User: How can an antibody grip a site where greasy helical surface lies beside charged side chains that are costly to take out of water? The target is an HdeA/HdeB family chaperone from an unclassified Rhizobium, possibly just one domain.

Target sequence: MRKAIATLGFGILMAVSTQSHAEVLDMSTLKCSDTANWSEDEAGLVMFWMHGYYGGKAEDTRVDFDAITAVAGKLSEACAANPEVGLMTALKSVVGE

Starting antibody Fv: VH: DVQLQESGPSLVKPSQTLSLTCSVTGDNPWDFLKSWIRKFPGNRLEYMGYVLFGDMTFYNPSLKSRISITRDTSKNQYYLDLNSVTTEDTATYYCANSAMEYWGQGTLVTVSA VL: DIVLTQSPATLSVTPGNSVSLSCRASQSVDKYLHWYQQKSHESPRLLIKYASELESGIPSRFRGRGRGTRFRLSINSVETEDFGMYFCQQRLSLPSTFGGGTKLEIK

Predicted structure:
Amino acid sequence: MRKAIATLGFGILMAVSTQSHAEVLDMSTLKCSDTANWSEDEAGLVMFWMHGYYGGKAEDTRVDFDAITAVAGKLSEACAANPEVGLMTALKSVVGE
Amino acid sequence: DVQLQESGPSLVKPSQTLSLTCSVTGDNPWDFLKSWIRKFPGNRLEYMGYVLFGDMTFYNPSLKSRISITRDTSKNQYYLDLNSVTTEDTATYYCANSAMEYWGQGTLVTVSA
Amino acid sequence: DIVLTQSPATLSVTPGNSVSLSCRASQSVDKYLHWYQQKSHESPRLLIKYASELESGIPSRFRGRGRGTRFRLSINSVETEDFGMYFCQQRLSLPSTFGGGTKLEIK
């Protein structure tokens, strides 16, 4: 669970307070600039999710880490050029390439 | 711009473990894959492997179980260990970022008795 | 492993003339073929990505083309700074592999 990892910044406080409910993140609410302080593992989790999201439409059961890395590179370029654009908007434009 | 720098010993004896460090600056969270490549005398390049998010790795089968690639994200450092080296492992060793658009300067490692 | 065969092994050229370097793959790598330059005592420098995309900061005299198993790197009007080794790399199939290189030298 991503919020349980928040203890990396604050010690004990975060791990205890978050156990009662599954947290929902609507990816459409994020801007490129919101990702600036993410860890590599957080960025990787998003790219892994994206791969499943688009692969599911095609019923593709394979995970291609080279493809994940390539899309991440293109996303990085798109977000650097337009920090205020929505993250999902940037993802859709990169995947549609 | 991304900068990478390899460091470690330049001379290693046969049967020892070669250990190198790649120190990285200027990358971003999306640059989460780092590779190791080596160039043998005679200009042959060999892709050795990578580490990426979640500590997932790929190792070239040519290196069998001798290779280990690890990372410390708090230091933004990436490590290569190659065990049981022979003179055939004499090469210049490079690390590179995800897109391989940025490479370190390379470090020559000689394996000699 | 996918074998990349580069030809010629050595290419001698007078500055100002144009050259073309070949890279042939043992099986299709689609467009996932990249070109690098390596000068003496330097690290490899990415020139062309995905067969034909010029890397930022690379002079436009460099041009890549090809798809599948046959690829070429062209250098129009070779400059003295262009002499050195040129390598192709495929990144479609693991392990990634490199060609044996073409040495571009002054005639």

Model: It has to match both shape and charge. All structures and binding effects here are computed estimates, untested by experiment. H: and L: mark the antibody's heavy and light chains, and unprefixed residues are the target's. Numbering runs sequentially along each chain, without an antibody scheme. Each step is compared with the running best, initially the starting Fv.

User: H:Trp30 in CDR-H1 lies against target Thr35, Trp38, Ala43, Met47, Ala72, Leu75 and Ser76. H:Phe53 in CDR-H2 meets Gly44, Phe65 and Ile68. Does H:p.Trp30Ile with H:p.Phe53Tyr raise, lower or preserve predicted binding?

Model: It lowers it. No reliable complex emerges, so the new contacts are unknown. Isoleucine may be too small to replace the indole, though the mutations aren't separated.

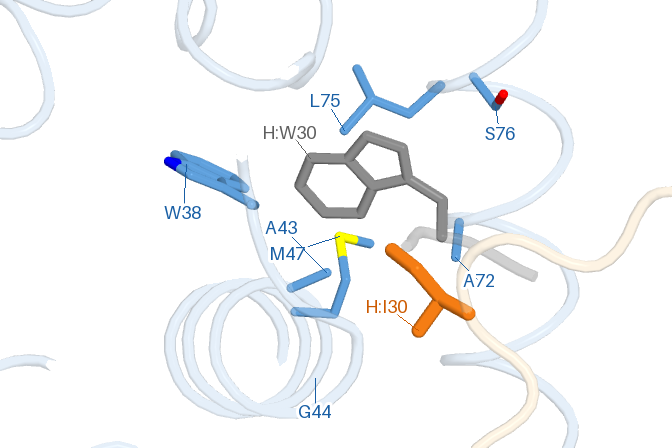
H:p.Trp30Ile near target Trp38, Met47 and Leu75, with the old side chain gray, the new one orange and target residues blue. Throughout, dashed lines are the polar contacts of just the one model drawn; the description keeps to bonds found in a majority of the models.

User: H:Phe32 in CDR-H1 touches Glu40, Ala43, Gly44, Met47, Thr69 and Ala72, while L:Leu92 in CDR-L3 grazes Asp66. What's the predicted outcome of H:p.Phe32Ile with L:p.Leu92Met?

Model: A reduction, with the binding geometry uncertain. A branched side chain may fit these helices less well than a flat ring, but the methionine could also contribute.

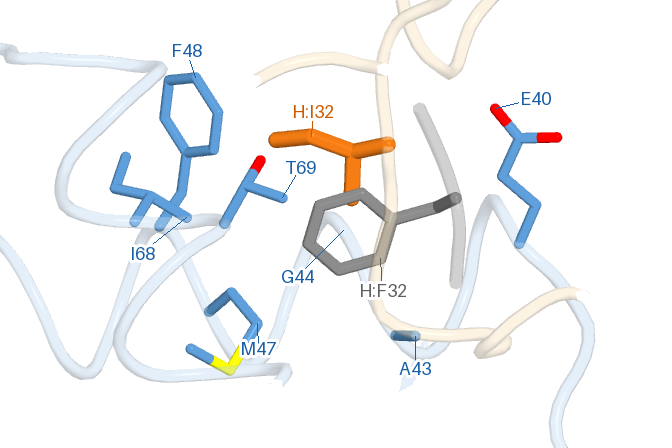
H:p.Phe32Ile with target Ala43, Gly44 and Met47.

User: H:Leu33 rests on Thr69, and L:Leu94 brushes Asp66. After H:p.Leu33Ala and L:p.Leu94Val, does predicted binding go down?

Model: No, it stays about level, and the starting design is kept. Neither new residue holds a steady contact, so both leucines seem peripheral. H:Lys34 loses its salt bridge to Glu40, perhaps offset by acidic H:Asp27 no longer sitting near that same carboxylate.

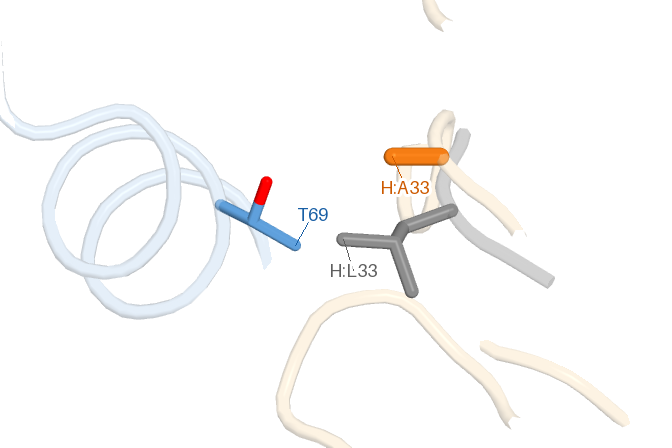
H:p.Leu33Ala with target Thr69.

User: H:Asp31 just reaches Glu40, and H:Gly54 makes a backbone hydrogen bond to Asp41. Before I order H:p.Asp31Glu with H:p.Gly54Asn, are they expected to hurt binding?

Model: Yes, badly, and no dependable pose is found. A longer acid might be repelled by Glu40, or asparagine might disturb CDR-H2.

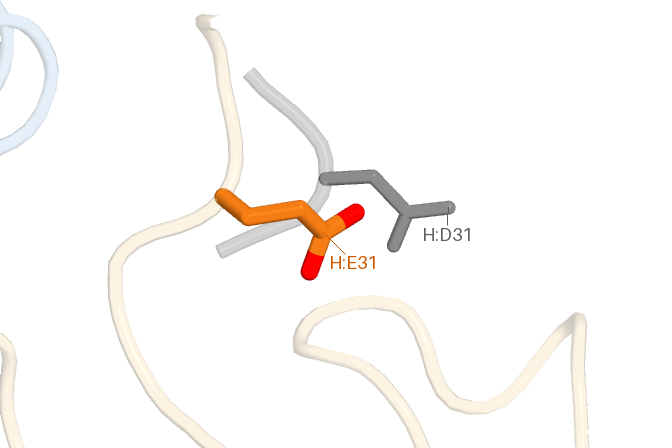
H:p.Asp31Glu, with no target residue close enough to draw.

User: H:Trp30 and H:Phe32 share the surface around Ala43, Met47 and Ala72. Does H:p.Trp30Glu with H:p.Phe32Leu raise, lower or preserve modelled binding?

Model: It lowers it sharply, leaving no trustworthy placement. Removing both rings while bringing a charge to a largely nonpolar patch is the likely cost.

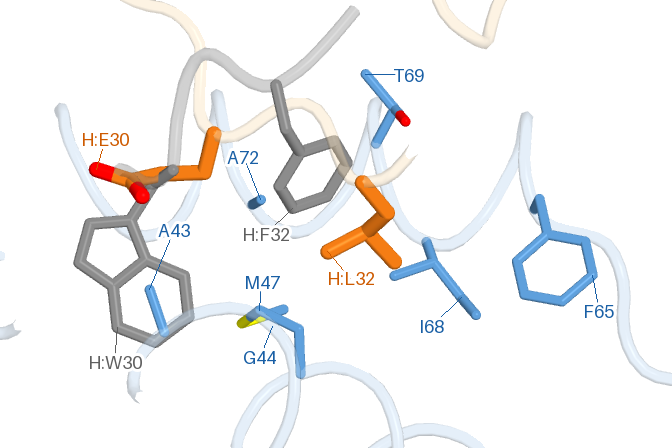
H:p.Trp30Glu and H:p.Phe32Leu with target Ala43, Met47 and Ala72.

User: H:Phe32 and H:Phe53 both touch Gly44, with the latter also reaching Phe65 and Ile68. What's the computed outcome of H:p.Phe32Trp with H:p.Phe53Thr?

Model: A large reduction, with the complex unresolved. Tryptophan may crowd the helices, while threonine offers much less nonpolar surface than the ring it replaces.

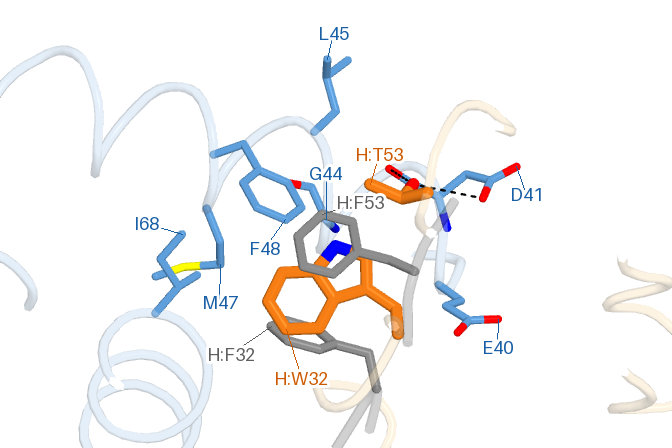
H:p.Phe32Trp and H:p.Phe53Thr with target Gly44, Met47 and Phe48.

User: L:Tyr50 in CDR-L2 skims Ala70, and L:Arg91 in CDR-L3 skims Asp66. After L:p.Tyr50Trp and L:p.Arg91Tyr, does predicted binding fall?

Model: Yes, it falls, and the pose becomes uncertain. Such faint contacts hardly explain that, although losing a positive charge near Asp66 could matter.

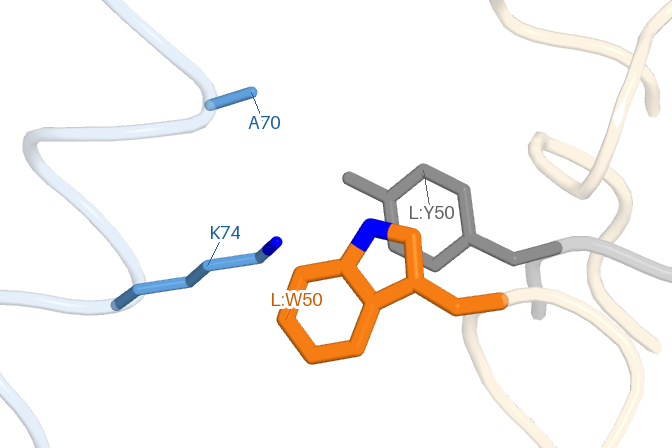
L:p.Tyr50Trp with target Ala70 and Lys74.

User: H:Asp31 sits at the edge of Glu40, and the H:Gly54 backbone bonds to Asp41. Would H:p.Asp31Pro with H:p.Gly54Leu be expected to hurt binding?

Model: No, the pair is predicted to help, and it becomes the running best. H:Leu54 keeps the backbone bond and adds packing against Asp41 and Leu45. H:Pro31 only brushes Glu40 and Thr69. H:Asp27 is no longer close to Glu40, while the H:Lys34 salt bridge and H:Trp30's contact with Met47 disappear. Added nonpolar contact, less acid near Glu40 and a stiffer loop could each contribute.

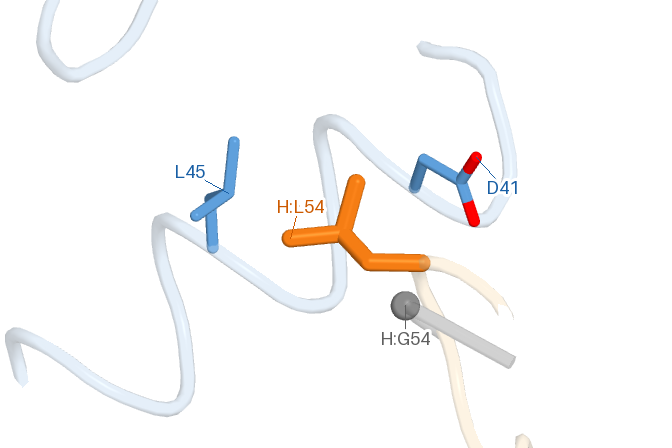
H:p.Gly54Leu with target Asp41 and Leu45.

User: In that design, H:Asn28 grazes Gly73, and H:Phe53 lies against Gly44 and Phe48. Does H:p.Asn28Leu with H:p.Phe53Tyr raise, lower or preserve predicted binding?

Model: It roughly preserves it, so the running best stands. H:Leu28 finds no lasting contact, H:Tyr53 meets Asp41 and Gly44, and H:Trp30 lets go of Ser76. Keeping a six-membered ring at H:53 seems tolerable. That casts suspicion on H:p.Trp30Ile in the first step, although the background differs.

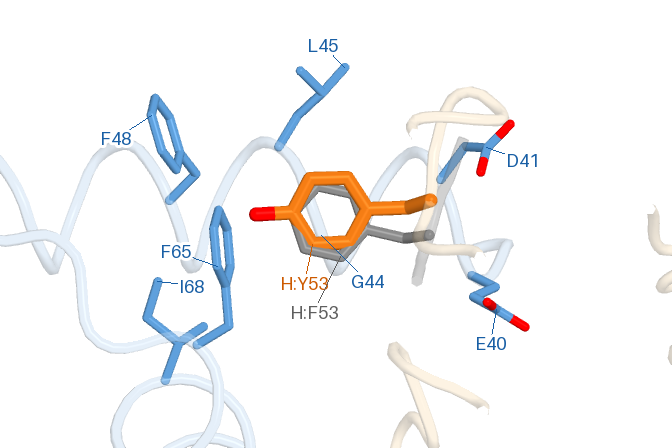
H:p.Phe53Tyr with target Asp41, Gly44 and Phe48.

User: H:Lys34 now has no steady partner, and L:Tyr32 in CDR-L1 leans on Arg62. What's the predicted outcome of H:p.Lys34Arg with L:p.Tyr32Trp?

Model: A large improvement, and both mutations join the running best. H:Arg34 forms a salt bridge with Glu40. L:Trp32 stays against Arg62 and adds a hydrogen bond to Asp64, while H:Ser98 loses contact with Thr69. Arginine's long reach suits a carboxylate, and an indole offers both a broad face and a hydrogen-bond donor. Either or both could explain the gain.

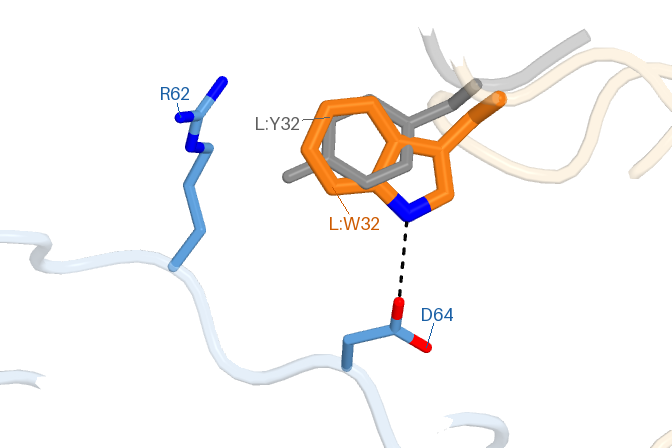
L:p.Tyr32Trp with target Arg62 and Asp64.

User: H:Leu52 touches Phe65, and H:Phe53 touches Gly44 and Phe48. After H:p.Leu52Trp and H:p.Phe53Val, does modelled binding go down?

Model: Yes, steeply. H:Trp52 reaches both Phe48 and Phe65, but H:Val53 lies against Glu40, Asp41 and Gly44, and H:Phe32 loses Ile68. The larger neighbor apparently cannot replace the ring at H:53, or itself disturbs the fit.

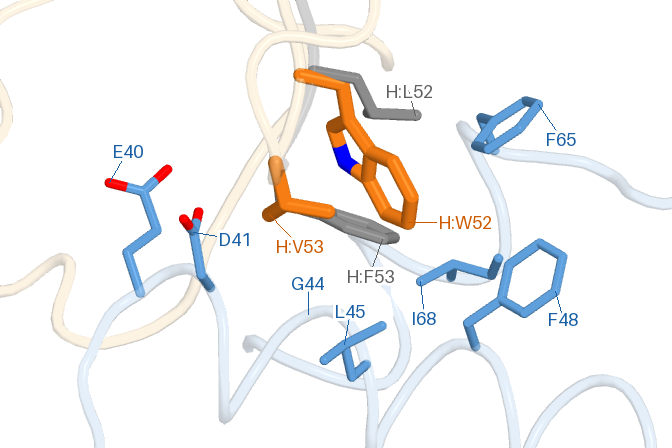
H:p.Phe53Val and H:p.Leu52Trp with target Gly44, Phe48 and Phe65.

User: H:Leu33 lightly touches Asp66 and Thr69, while H:Phe53 covers Gly44 and Phe48. Before I order H:p.Leu33Val with H:p.Phe53Ile, are they predicted to hurt binding?

Model: Yes, severely. H:Val33 grazes Phe65. H:Ile53 contacts Asp41, Gly44, Leu45 and Phe48, but H:Leu54 loses Leu45. Since shortening H:33 is tolerated earlier, the isoleucine is the likelier cause. Touching more residues need not mean fitting better.

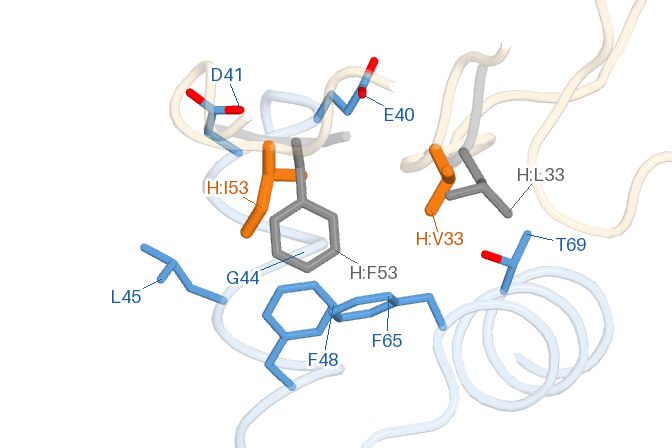
H:p.Phe53Ile and H:p.Leu33Val with target Leu45, Phe48 and Thr69.

User: H:Trp30 now spans Thr35, Trp38, Ala43, Ala72 and Ser76. H:Leu54 bonds to Asp41 and rests against it and Leu45. Does H:p.Trp30Phe with H:p.Leu54His raise, lower or preserve computed binding?

Model: It lowers it greatly. H:Phe30 misses Thr35 and Trp38, and H:His54 holds Asp41 but misses Leu45. H:Leu33 picks up Phe65, while H:Phe32 loses Glu40 and H:Ala99 loses Asp66. Both replacements give up packing, which plausibly explains the drop.

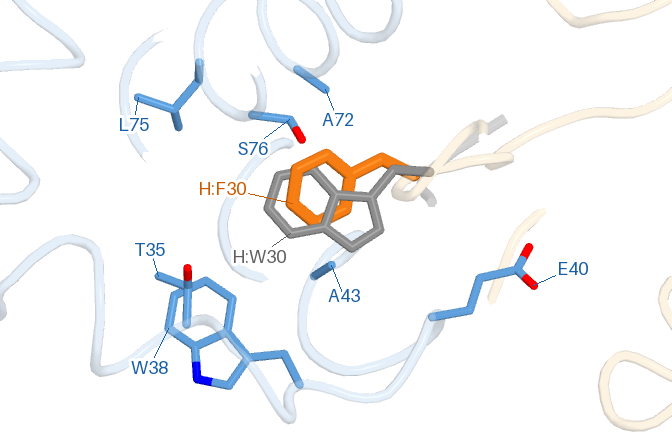
H:p.Trp30Phe with target Thr35, Trp38 and Ala72.

User: With H:Trp30 reaching from Trp38 to Ser76, and H:Phe53 against Gly44 and Phe48, what's the predicted outcome of H:p.Trp30Ser with H:p.Phe53Ser?

Model: A large reduction. H:Ser30 meets only Thr69, and H:Ser53 merely brushes Glu40, Asp41 and Gly44. New contacts form elsewhere, including H:Leu52 with Phe48, but others vanish, among them the H:Arg34 salt bridge. Serines probably leave the nonpolar surface poorly covered.

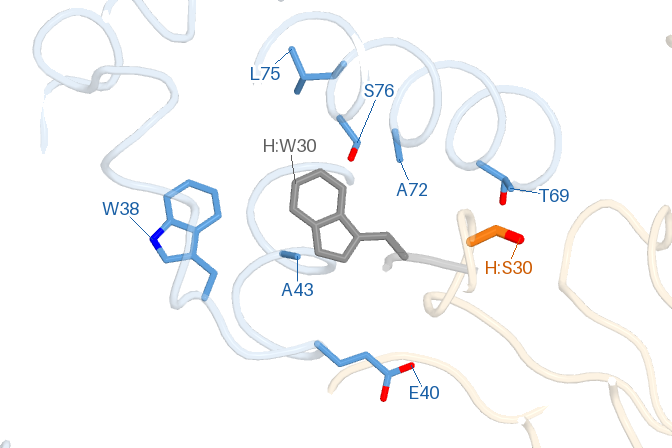
H:p.Trp30Ser with target Trp38, Thr69 and Ala72.

User: H:Phe53 sits against Gly44 and Phe48, and L:Tyr50 now lies against Asp64 and hydrogen-bonds to it. After H:p.Phe53Ile and L:p.Tyr50Gly, does predicted binding decline?

Model: Yes, by a lot. H:Ile53 touches Glu40, Asp41 and Gly44, while L:Gly50 has no stable contact. CDR-H1 gains some peripheral contacts, but H:Phe32 loses Glu40, Ala43 and Met47. The damage probably combines disturbed helix packing with a missing hydrogen bond.

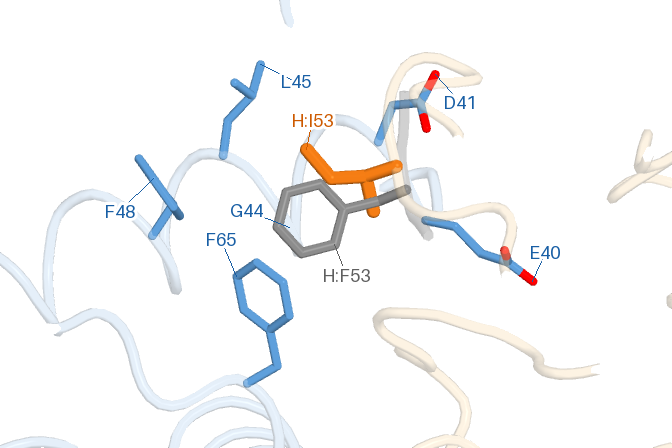
H:p.Phe53Ile with target Glu40, Asp41 and Gly44.

User: H:Phe32 nestles among Glu40, Ala43, Gly44, Met47, Ile68, Thr69 and Ala72, and H:Phe53 meets Gly44 and Phe48. Are H:p.Phe32Arg and H:p.Phe53Lys together expected to hurt binding?

Model: Yes, heavily, and no credible pose remains. Despite the nearby acids, these positions face mostly nonpolar surface, where burying charges is probably costly.

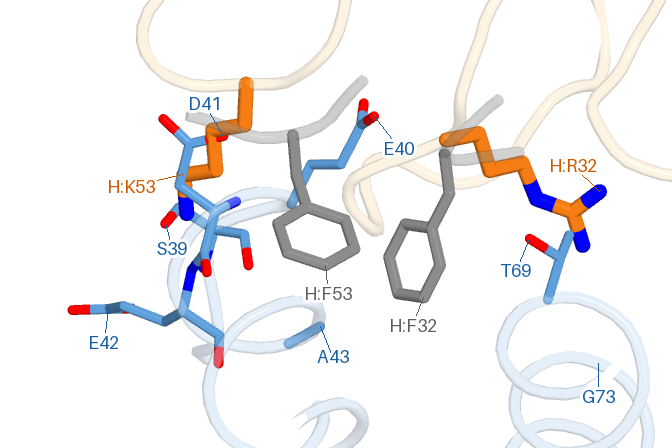
H:p.Phe32Arg and H:p.Phe53Lys laid onto the earlier design's pose, with target Glu40, Asp41 and Glu42.

User: L:Tyr50 hydrogen-bonds to Asp64, and L:Arg91 now lies against Asp66 in a salt bridge. Does L:p.Tyr50Leu with L:p.Arg91Gly raise, lower or preserve predicted binding?

Model: It lowers it substantially. Neither replacement keeps a steady contact, although H:Ser98 gains hydrogen bonds to Asp66 and Thr69. Those apparently cannot make up for removing the hydroxyl and the positive charge that face these aspartates.

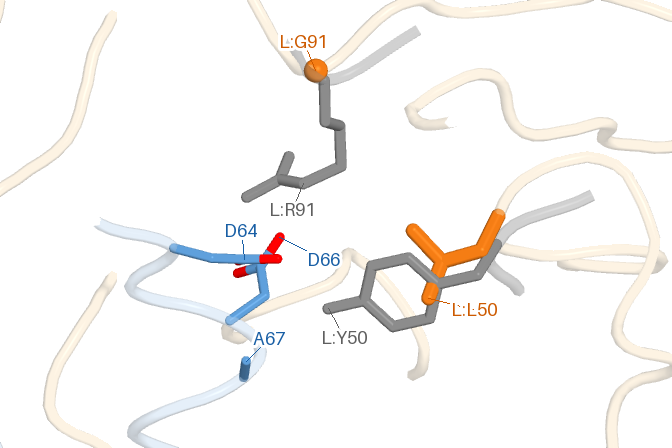
L:p.Tyr50Leu and L:p.Arg91Gly with target Asp64, Asp66 and Ala67.

User: Which design comes out best overall, and what does this target want?

Model: The best carries H:p.Asp31Pro, H:p.Lys34Arg, H:p.Gly54Leu and L:p.Tyr32Trp. It is predicted to bind far better than the start, with a confidently modelled interface.

Final Fv: VH: DVQLQESGPSLVKPSQTLSLTCSVTGDNPWPFLRSWIRKFPGNRLEYMGYVLFLDMTFYNPSLKSRISITRDTSKNQYYLDLNSVTTEDTATYYCANSAMEYWGQGTLVTVSA VL: DIVLTQSPATLSVTPGNSVSLSCRASQSVDKWLHWYQQKSHESPRLLIKYASELESGIPSRFRGRGRGTRFRLSINSVETEDFGMYFCQQRLSLPSTFGGGTKLEIK

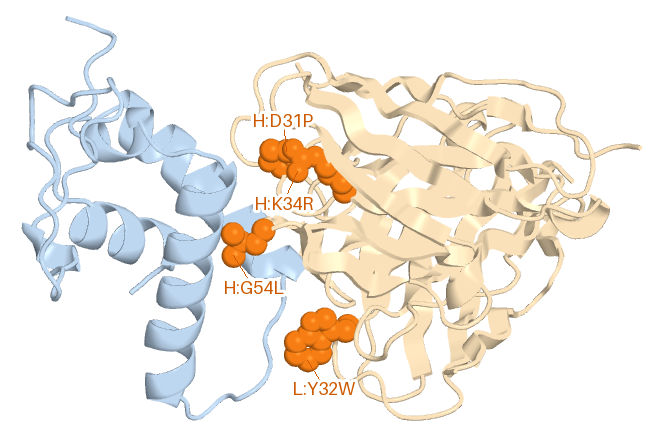
The whole final complex, with the target pale blue, the binder pale orange and side chains that differ from the start as orange spheres.

The predictions favor aromatic cover for the target's helices: tryptophan at H:30 reaching Trp38, phenylalanine at H:32 over Ala43, Gly44 and Met47, and phenylalanine or perhaps tyrosine at H:53 by Gly44. Rings plausibly suit these spots because glycine and alanine let a flat face approach closely. Leucines at H:52 and H:54 extend the cover to Phe65 and Leu45.

Around that core, they favor positive charges and hydrogen-bond donors facing the acids. H:Arg34 pairs with Glu40, framework H:Arg71 with Glu40 and Asp41, and L:Arg91 with Asp66, while L:Trp32 and L:Tyr50 bond to Asp64. Target Arg62 is met by L:Trp32 and L:Asp30.

Because mutations come in pairs, each position's role remains an inference. Peripheral H:28, H:33 and L:94 appear more forgiving. The predictions argue against small, branched or charged replacements for the core rings, against enlarging H:Phe32, against a longer acid at H:31, and against stripping the target's aspartates of their polar partners.